Biochemist: The target is a YhbY family RNA-binding protein from a Pseudomonadota bacterium: MIFDAATKKRLRADAHQIKPVVMIGQQGHTAAVAAAIDEALVDHELIKVRLRGIERDRRKNVMADICRDLDAEFVALIGTVATLYRARPKKDD

The starting binder is a nanobody, numbered sequentially rather than by an antibody scheme: DVQLQESGGGLVQAGGSLRLSCAASGSTSGINSMGWWRQAPGKEREFVARIGISGETNLADSVKGRFTISIDSAENTLALQMNRLKPEDTAVYYCFARDGRRYWGQGTQVTVSS

A model of the two together, with the target as the first chain:
């Protein structure tokens, strides 16, 4: 079953306990920001990113663009904090 | 493994509607995002729409207001309702899913005649 309750609950619980590890400033989607987020996803798979100085109506789009470029899941945006997820490579294909 | 099978493509006149479906099978318990990309002849594959496990949706600007994405978790299906279709929407539409990795379907052709 897709979007099953167990998966949703696990992601919420895991995300609740983490603190933002990357900050995005007014410049938004820069190469430096993308590199920092990519590195954080490799290190942690599930991360929070704080957006500072970006207007409310632009935050969703900025994060969606970054996630598309990094092949990452845009899990949630609550206020100024986005939750992102990307699994590390496994031994399978 | 996640297997994705698109359906619902076809030929439609401009201004018309189509509903695409994507059935997911295999190891589906962990999928946290699904959506659609499309590729027109001679162009790069481009993003169309996604829906995440939290219910958050994102649509490309070119389809906002015309396309609606939805999911039936019990049936393991993703749908894309496409209204007010334009010739520019002509493309092969690919379903994708993520469980931390990305999986692609085989694609379904949508052709919008003027």
């Amino acid at each position: 079953m897709i979007f099953d309750a167990a998966t949703k609950k696990r992601l919420r619980a895991d995300a609740h306990q983490i603190k933002p590890v990357v900050m995005i400033g007014q410049q938004g989607h820069t190469a430096a920001v993308a590199a920092a987020i990519d590195e954080a996803l490799v290190d942690h798979e599930l991360i929070k990113v704080r957006l500072r100085g970006i207007e409310r109506d632009r935050r969703k789009n900025v994060m969606a663009d970054i996630c598309r470029d990094l092949d990452a899941e845009f899990v949630a945006l609550i206020g100024t904090v986005a939750t992102l997820y990307r699994a590390r490579p496994k031994k399978d294909d | 493994d996640v297997q994705l099978q698109e359906s619902g493509g076809g030929l439609v006149q401009a201004g018309g509607s189509l509903r695409l479906s994507c059935a997911a099978s295999g190891s589906t318990s962990g999928i946290n995002s699904m959506g659609w990309w499309r590729q027109a002849p001679g162009k790069e594959r481009e993003f169309v729409a996604r829906i995440g496990i939290s219910g958050e949706t994102n649509l490309a600007d070119s389809v906002k207001g015309r396309f609606t994405i939805s999911i039936d978790s019990a049936e393991n299906t993703l749908a894309l309702q496409m209204n007010r279709l334009k010739p520019e929407d002509t493309a092969v539409y690919y379903c994708f899913a993520r469980d931390g990795r990305r999986y692609w379907g085989q694609g379904t052709q949508v052709t919008v005649s003027s």

Where do they meet?

Structural biologist: The structures and effects on binding are all computed, so treat them as plausible estimates rather than measurements. The binder's CDR1, CDR2 and nearby framework cover the target's hydrophobic Ile2 and Phe3. CDR2 also hydrogen-bonds to a target strand at Phe74 and Val75. Next door, the target's acidic Asp71 and Glu73 form a patch that pairs with binder Arg50, Arg98 and Arg102.

Biochemist: The start is our working design, then. What does G30N+S33D+N58D do in the first round?

Structural biologist: It comes out behind in the prediction, with no reliable placement on the target. Ser33 in CDR1 normally hydrogen-bonds to target Glu73, so an aspartate there may be repelled. Binder Gly30 and Asn58 start with only marginal contacts, but their edits could contribute too.

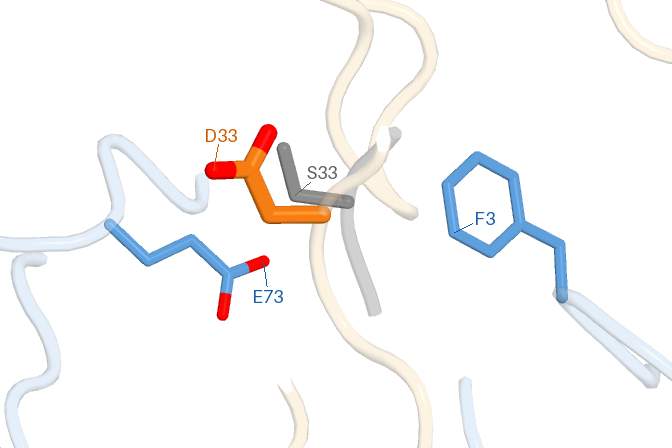
S33D is shown with the old side chain in gray, the new one in orange, and target Phe3 and Glu73 in blue. Throughout, dashed lines are the polar contacts of just the one model drawn; the text goes by what most predictions agree on, which may be fewer bonds.

Biochemist: What about N32L+R98K+D99R?

Structural biologist: That comes out ahead and becomes the working design. In CDR1, Leu32 keeps the asparagine's contact with target Leu11 and adds Glu73 and Tyr85, plausibly burying more surface. In CDR3, Lys98 preserves the salt bridges to target Asp71 and Glu73 and adds a hydrogen bond to Asp71's backbone, while binder Arg99 finds no lasting partner. Hydrogen bonds to target Ala87 and Arg88 disappear. No single edit can take the credit.

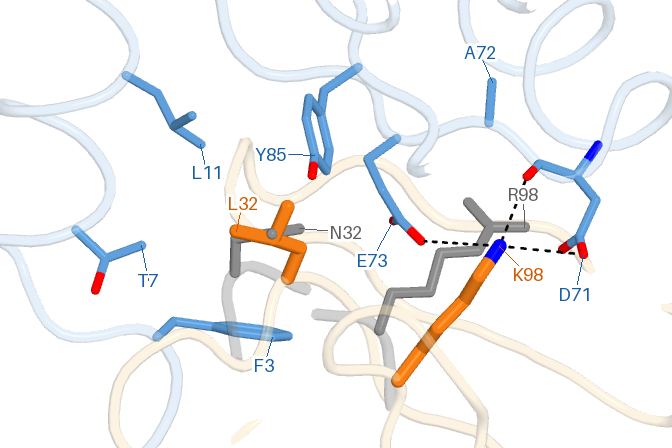
R98K+N32L is drawn with target residues including Leu11, Asp71, Glu73 and Tyr85.

Biochemist: And S54I alone?

Structural biologist: The prediction puts it ahead, so it is kept. Ser54 in CDR2 hydrogen-bonds to the backbone of target Phe74, Val75 and Ala76. Isoleucine instead lies against those residues and target Lys60, which also bonds to its backbone. Nonpolar coverage seems to suit this strand better than a hydroxyl that must shed water to bind.

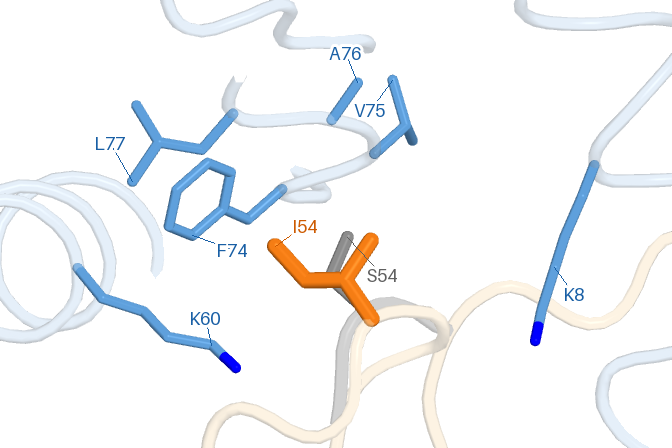
S54I appears beside target Lys60, Phe74, Val75 and Ala76.

Biochemist: How does L32M+G52T+G55A fare?

Structural biologist: It falls far behind. Met32 retains the leucine's contacts with target Glu73 and Tyr85, and CDR2 positions 52 and 55 offer little contact before or after. However, binder Arg50 loses its salt bridge to target Glu73. Replacing the glycines may distort CDR2, though this round cannot separate the edits.

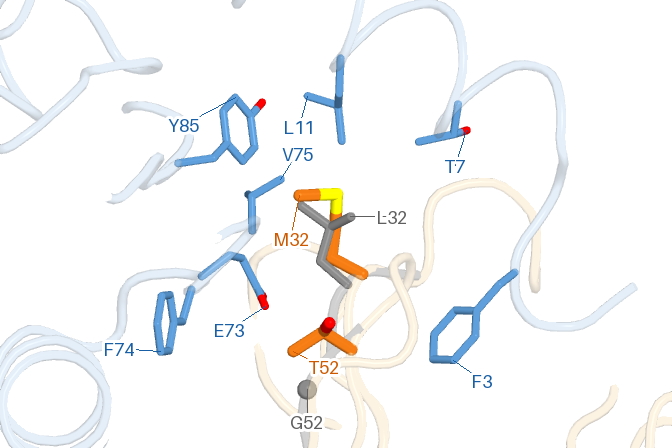
L32M+G52T is shown with target Phe3, Leu11, Glu73, Phe74 and Tyr85.

Biochemist: What happens with G30H+K98H?

Structural biologist: This pair comes out far behind in the prediction. In CDR1, His30 keeps the glycine's backbone bond to target Thr7 and reaches Arg10. Binder His98 hydrogen-bonds to target Glu73, but the lysine's salt bridges are gone. A mostly neutral histidine probably complements the acidic patch less well, although either edit could be responsible.

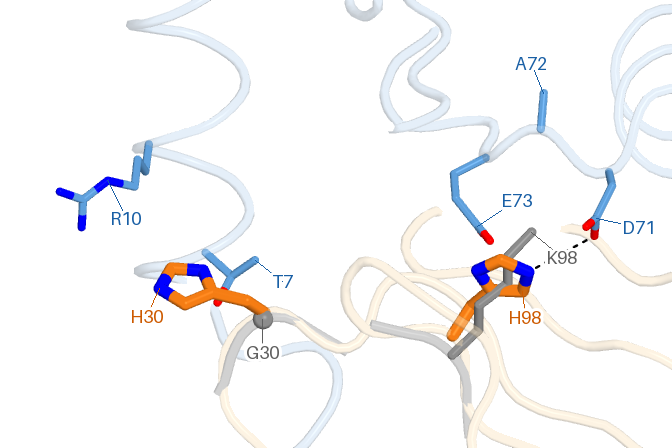
K98H+G30H is drawn with target Thr7, Arg10, Asp71 and Glu73.

Biochemist: And G52H by itself?

Structural biologist: It lands behind the working design. Binder Gly52 only grazes target Phe3, whereas histidine contacts Glu73 and Phe74 and hydrogen-bonds to the latter's backbone. Those gains don't explain the result; fitting the ring may strain the loop.

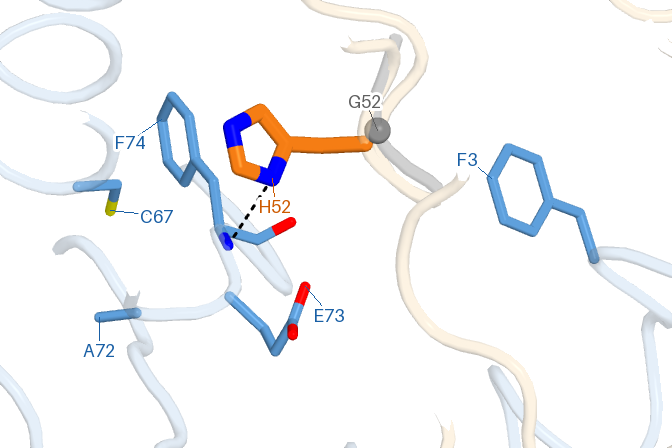
G52H appears with target Phe3, Glu73 and Phe74.

Biochemist: Where does I53P+N58M end up?

Structural biologist: Far behind in the prediction. Ile53 in CDR2 nestles among target Phe3, Thr7, Lys8 and Val75. Proline gives up Thr7 and Val75, despite gaining Phe74 and a backbone bond to Lys8. Binder Met58 stays against target Ala64 and Arg68 but lacks the asparagine's hydrogen bond to Asp65. Either loss could matter.

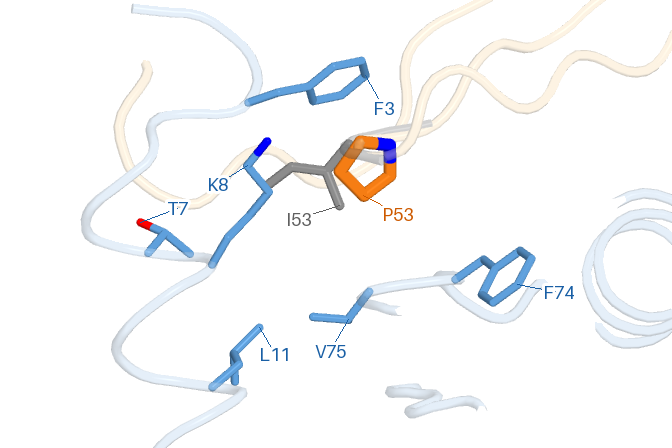
I53P is shown among target Phe3, Thr7, Lys8, Phe74 and Val75.

Biochemist: What of G52K+I53R+I54L?

Structural biologist: It comes out far behind, and its docking is too uncertain to read contacts from. The edits replace a glycine and both well-seated CDR2 isoleucines. Long, positive side chains near target Lys8 and Lys60 might bring crowding and repulsion.

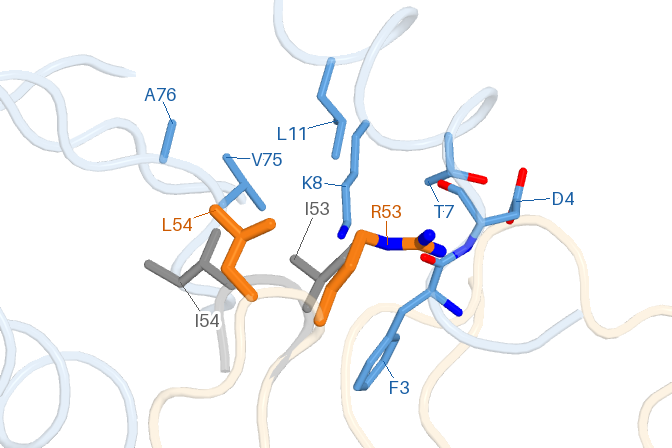
I54L+I53R is laid onto the working design's pose, beside target Phe3, Lys8, Val75 and Ala76.

Biochemist: And the round with I54V+E56R?

Structural biologist: Also far behind, without a dependable binding arrangement. Valine offers the target strand less surface than Ile54 does. Binder Glu56 rests against target Lys60, Ala64 and Phe74, so arginine could put like charges together. Both explanations are tentative.

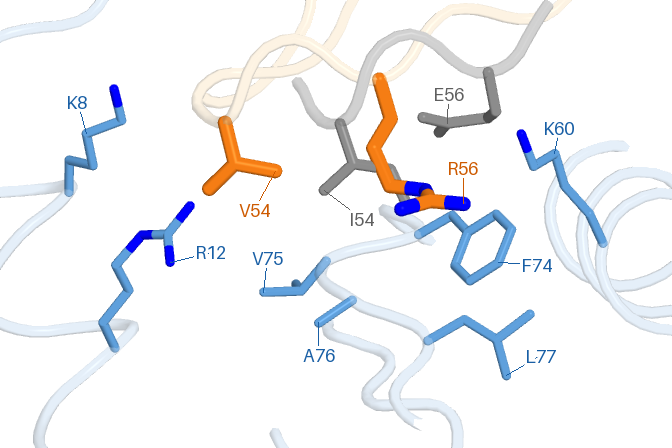
E56R+I54V is drawn with target Lys60, Phe74, Val75 and Ala76.

Biochemist: How about G30K+I31K?

Structural biologist: The prediction leaves it far behind and settles on no clear complex. In the working design, Gly30 bonds through its backbone to target Thr7, and binder Ile31 brushes target Phe3. Lysines here may sit poorly near the target helix bearing Lys8 and Arg10.

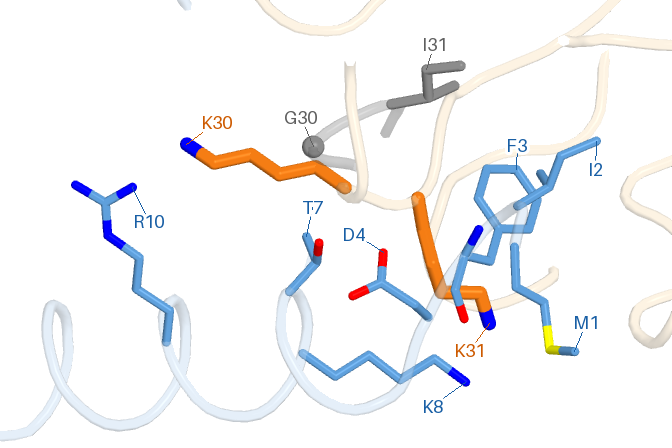
G30K+I31K is laid onto the working design's pose, near target Phe3, Thr7, Lys8 and Arg10.

Biochemist: What does E56V+G100R give?

Structural biologist: It comes out ahead, and both edits carry forward. In CDR3, Gly100 hardly reaches target Ala87, but arginine forms a salt bridge with target Glu45, hydrogen-bonds to Tyr85 and lies along Ala87 and Lys90, despite that lysine's like charge. Binder Val56 keeps the contacts with target Lys60 and Phe74 but drops Ala64. The arginine's reach is an appealing explanation, though its effect isn't isolated.

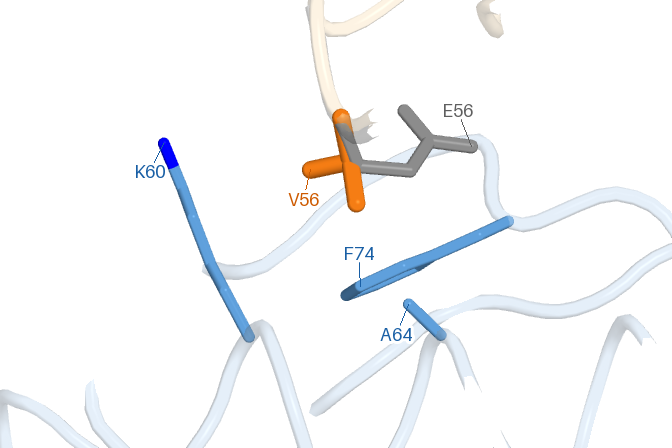
E56V appears beside target Lys60, Ala64 and Phe74.

Biochemist: And S29R+L59T+K98Q?

Structural biologist: It comes out about level, so the working design stays. Binder position 29 remains peripheral, Thr59 loses the leucine's backbone bond to target Arg68, and binder Gln98 touches target Glu73 without the lysine's salt bridges. Those bridges seem dispensable here, which cautions against blaming lost charge alone for the G30H+K98H result.

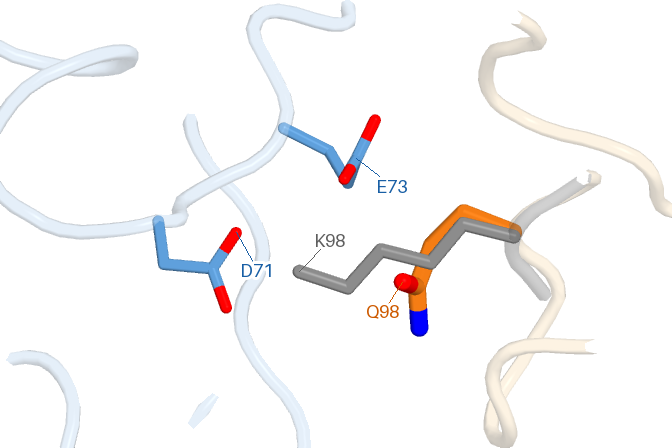
K98Q is shown with target Asp71 and Glu73.

Biochemist: What does G52A do?

Structural biologist: It comes out behind in the prediction. Like glycine, alanine scarcely meets the target, yet binder Arg50 loses its bridge to target Glu73, and binder Asn58 its bond to target Ala64. Even a methyl group may disturb how CDR2 sits.

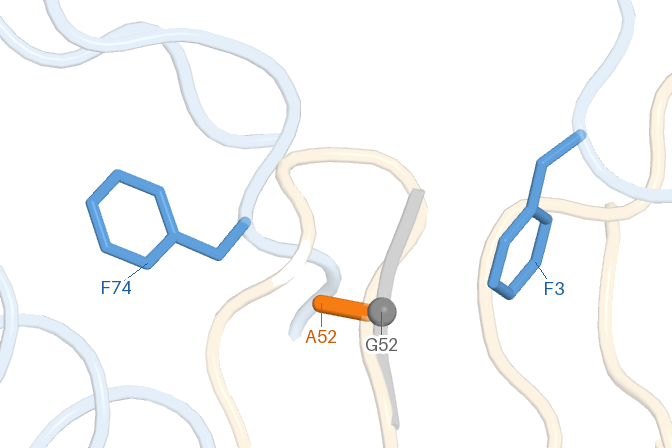
G52A is drawn next to target Phe3 and Phe74.

Biochemist: How does I51W+V56Q compare?

Structural biologist: It ends up behind. In CDR2, Trp51 meets target Phe3 more fully than isoleucine does, and binder Gln56 adds target Ala64 and a bond to Phe74's backbone to the valine's contacts. But the bridge from binder Arg50 to target Glu73 disappears, which may outweigh those additions.

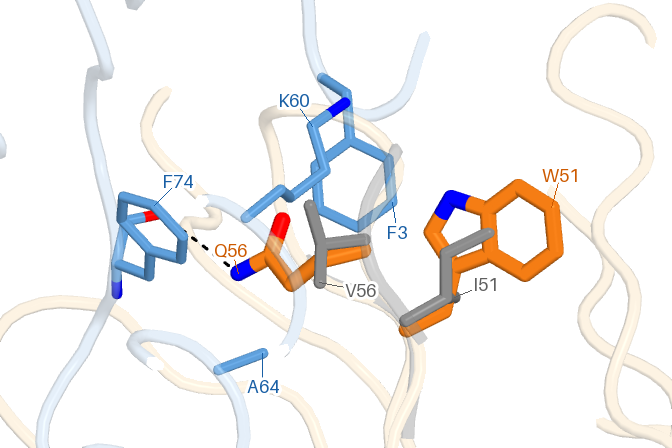
V56Q+I51W appears with target Phe3, Lys60, Ala64 and Phe74.

Biochemist: And G52Q+I53L+R100S?

Structural biologist: That combination falls far behind. Gln52 gains a bond to target Ala72's backbone, but binder Leu53 loses target Thr7 and Val75, and binder Ser100 gives up the arginine's bonds to target Glu45 and Tyr85. The binder's Arg50 bridge goes too, leaving several plausible causes.

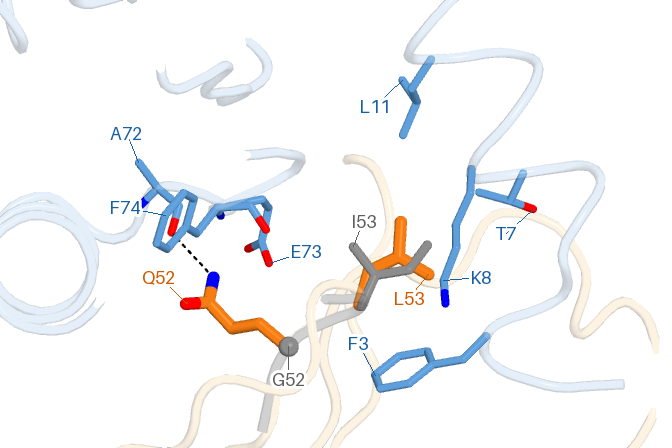
I53L+G52Q is shown with target Phe3, Thr7, Lys8, Ala72 and Phe74.

Biochemist: What about I31P?

Structural biologist: The prediction places it far behind, with no trustworthy pose. Binder Ile31 leans on target Phe3 in the working design. Proline removes a backbone hydrogen-bond donor and restricts the chain, so it may reshape CDR1.

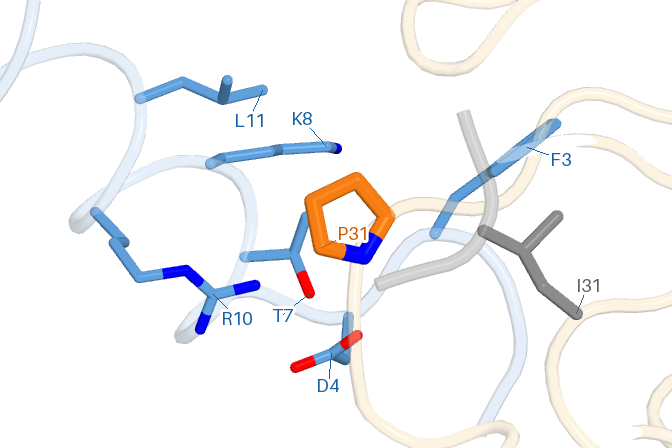
I31P is laid onto the working design's pose, near target Phe3, Thr7 and Leu11.

Biochemist: And S33V?

Structural biologist: It comes out far behind. The serine's hydroxyl hydrogen-bonds to target Glu73; valine cannot, and merely skims target Phe3 and Asp71. Binder Arg50 also loses its bridge to that glutamate, suggesting that a small polar residue supports the surrounding network.

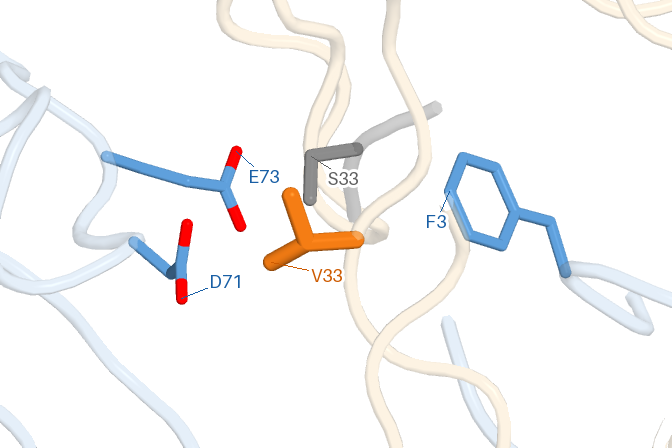
S33V is drawn with target Phe3, Asp71 and Glu73.

Biochemist: Which design is best overall?

Structural biologist: The one carrying N32L+S54I+E56V+R98K+D99R+G100R, which comes out far ahead of the start with a confidently predicted interface: DVQLQESGGGLVQAGGSLRLSCAASGSTSGILSMGWWRQAPGKEREFVARIGIIGVTNLADSVKGRFTISIDSAENTLALQMNRLKPEDTAVYYCFAKRRRRYWGQGTQVTVSS

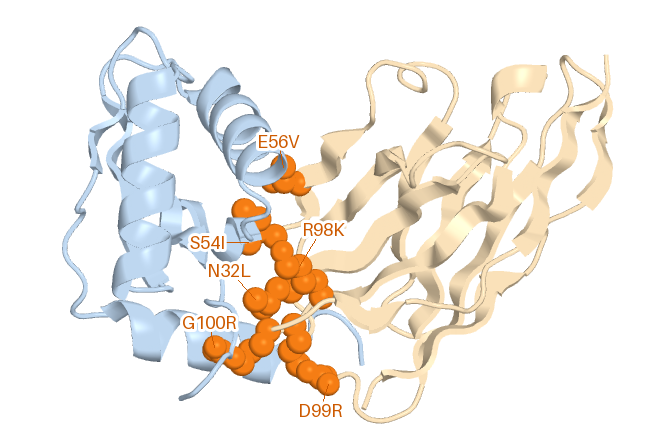
The whole final complex shows the target in pale blue, the binder in pale orange, and side chains changed from the start as orange spheres.

Biochemist: So what does this target want from a binder?

Structural biologist: The predictions favor hydrophobic coverage beside a polar network. Binder Ile31 and Ile53 cover target Phe3, while binder Ile54, the only gain isolated by a single edit, covers the target strand from Phe74 to Ala76. Small, polar Ser33 and positive Arg50 on the binder engage target Glu73, and every variant seen to lose that salt bridge comes out behind.

In combinations, they also favor nonpolar binder Leu32 and Val56, and a long, positive Arg100 reaching target Glu45. Binder Lys98 suits the acidic patch, though its charge may be optional.

They favor keeping binder Gly52, and avoiding proline at 31 and valine at 33. Less certainly, since the edits come in groups, they disfavor replacing binder Ile53 or adding positive charges at 30, 31 and 52 through 56. Extra contacts alone do not ensure better predicted binding.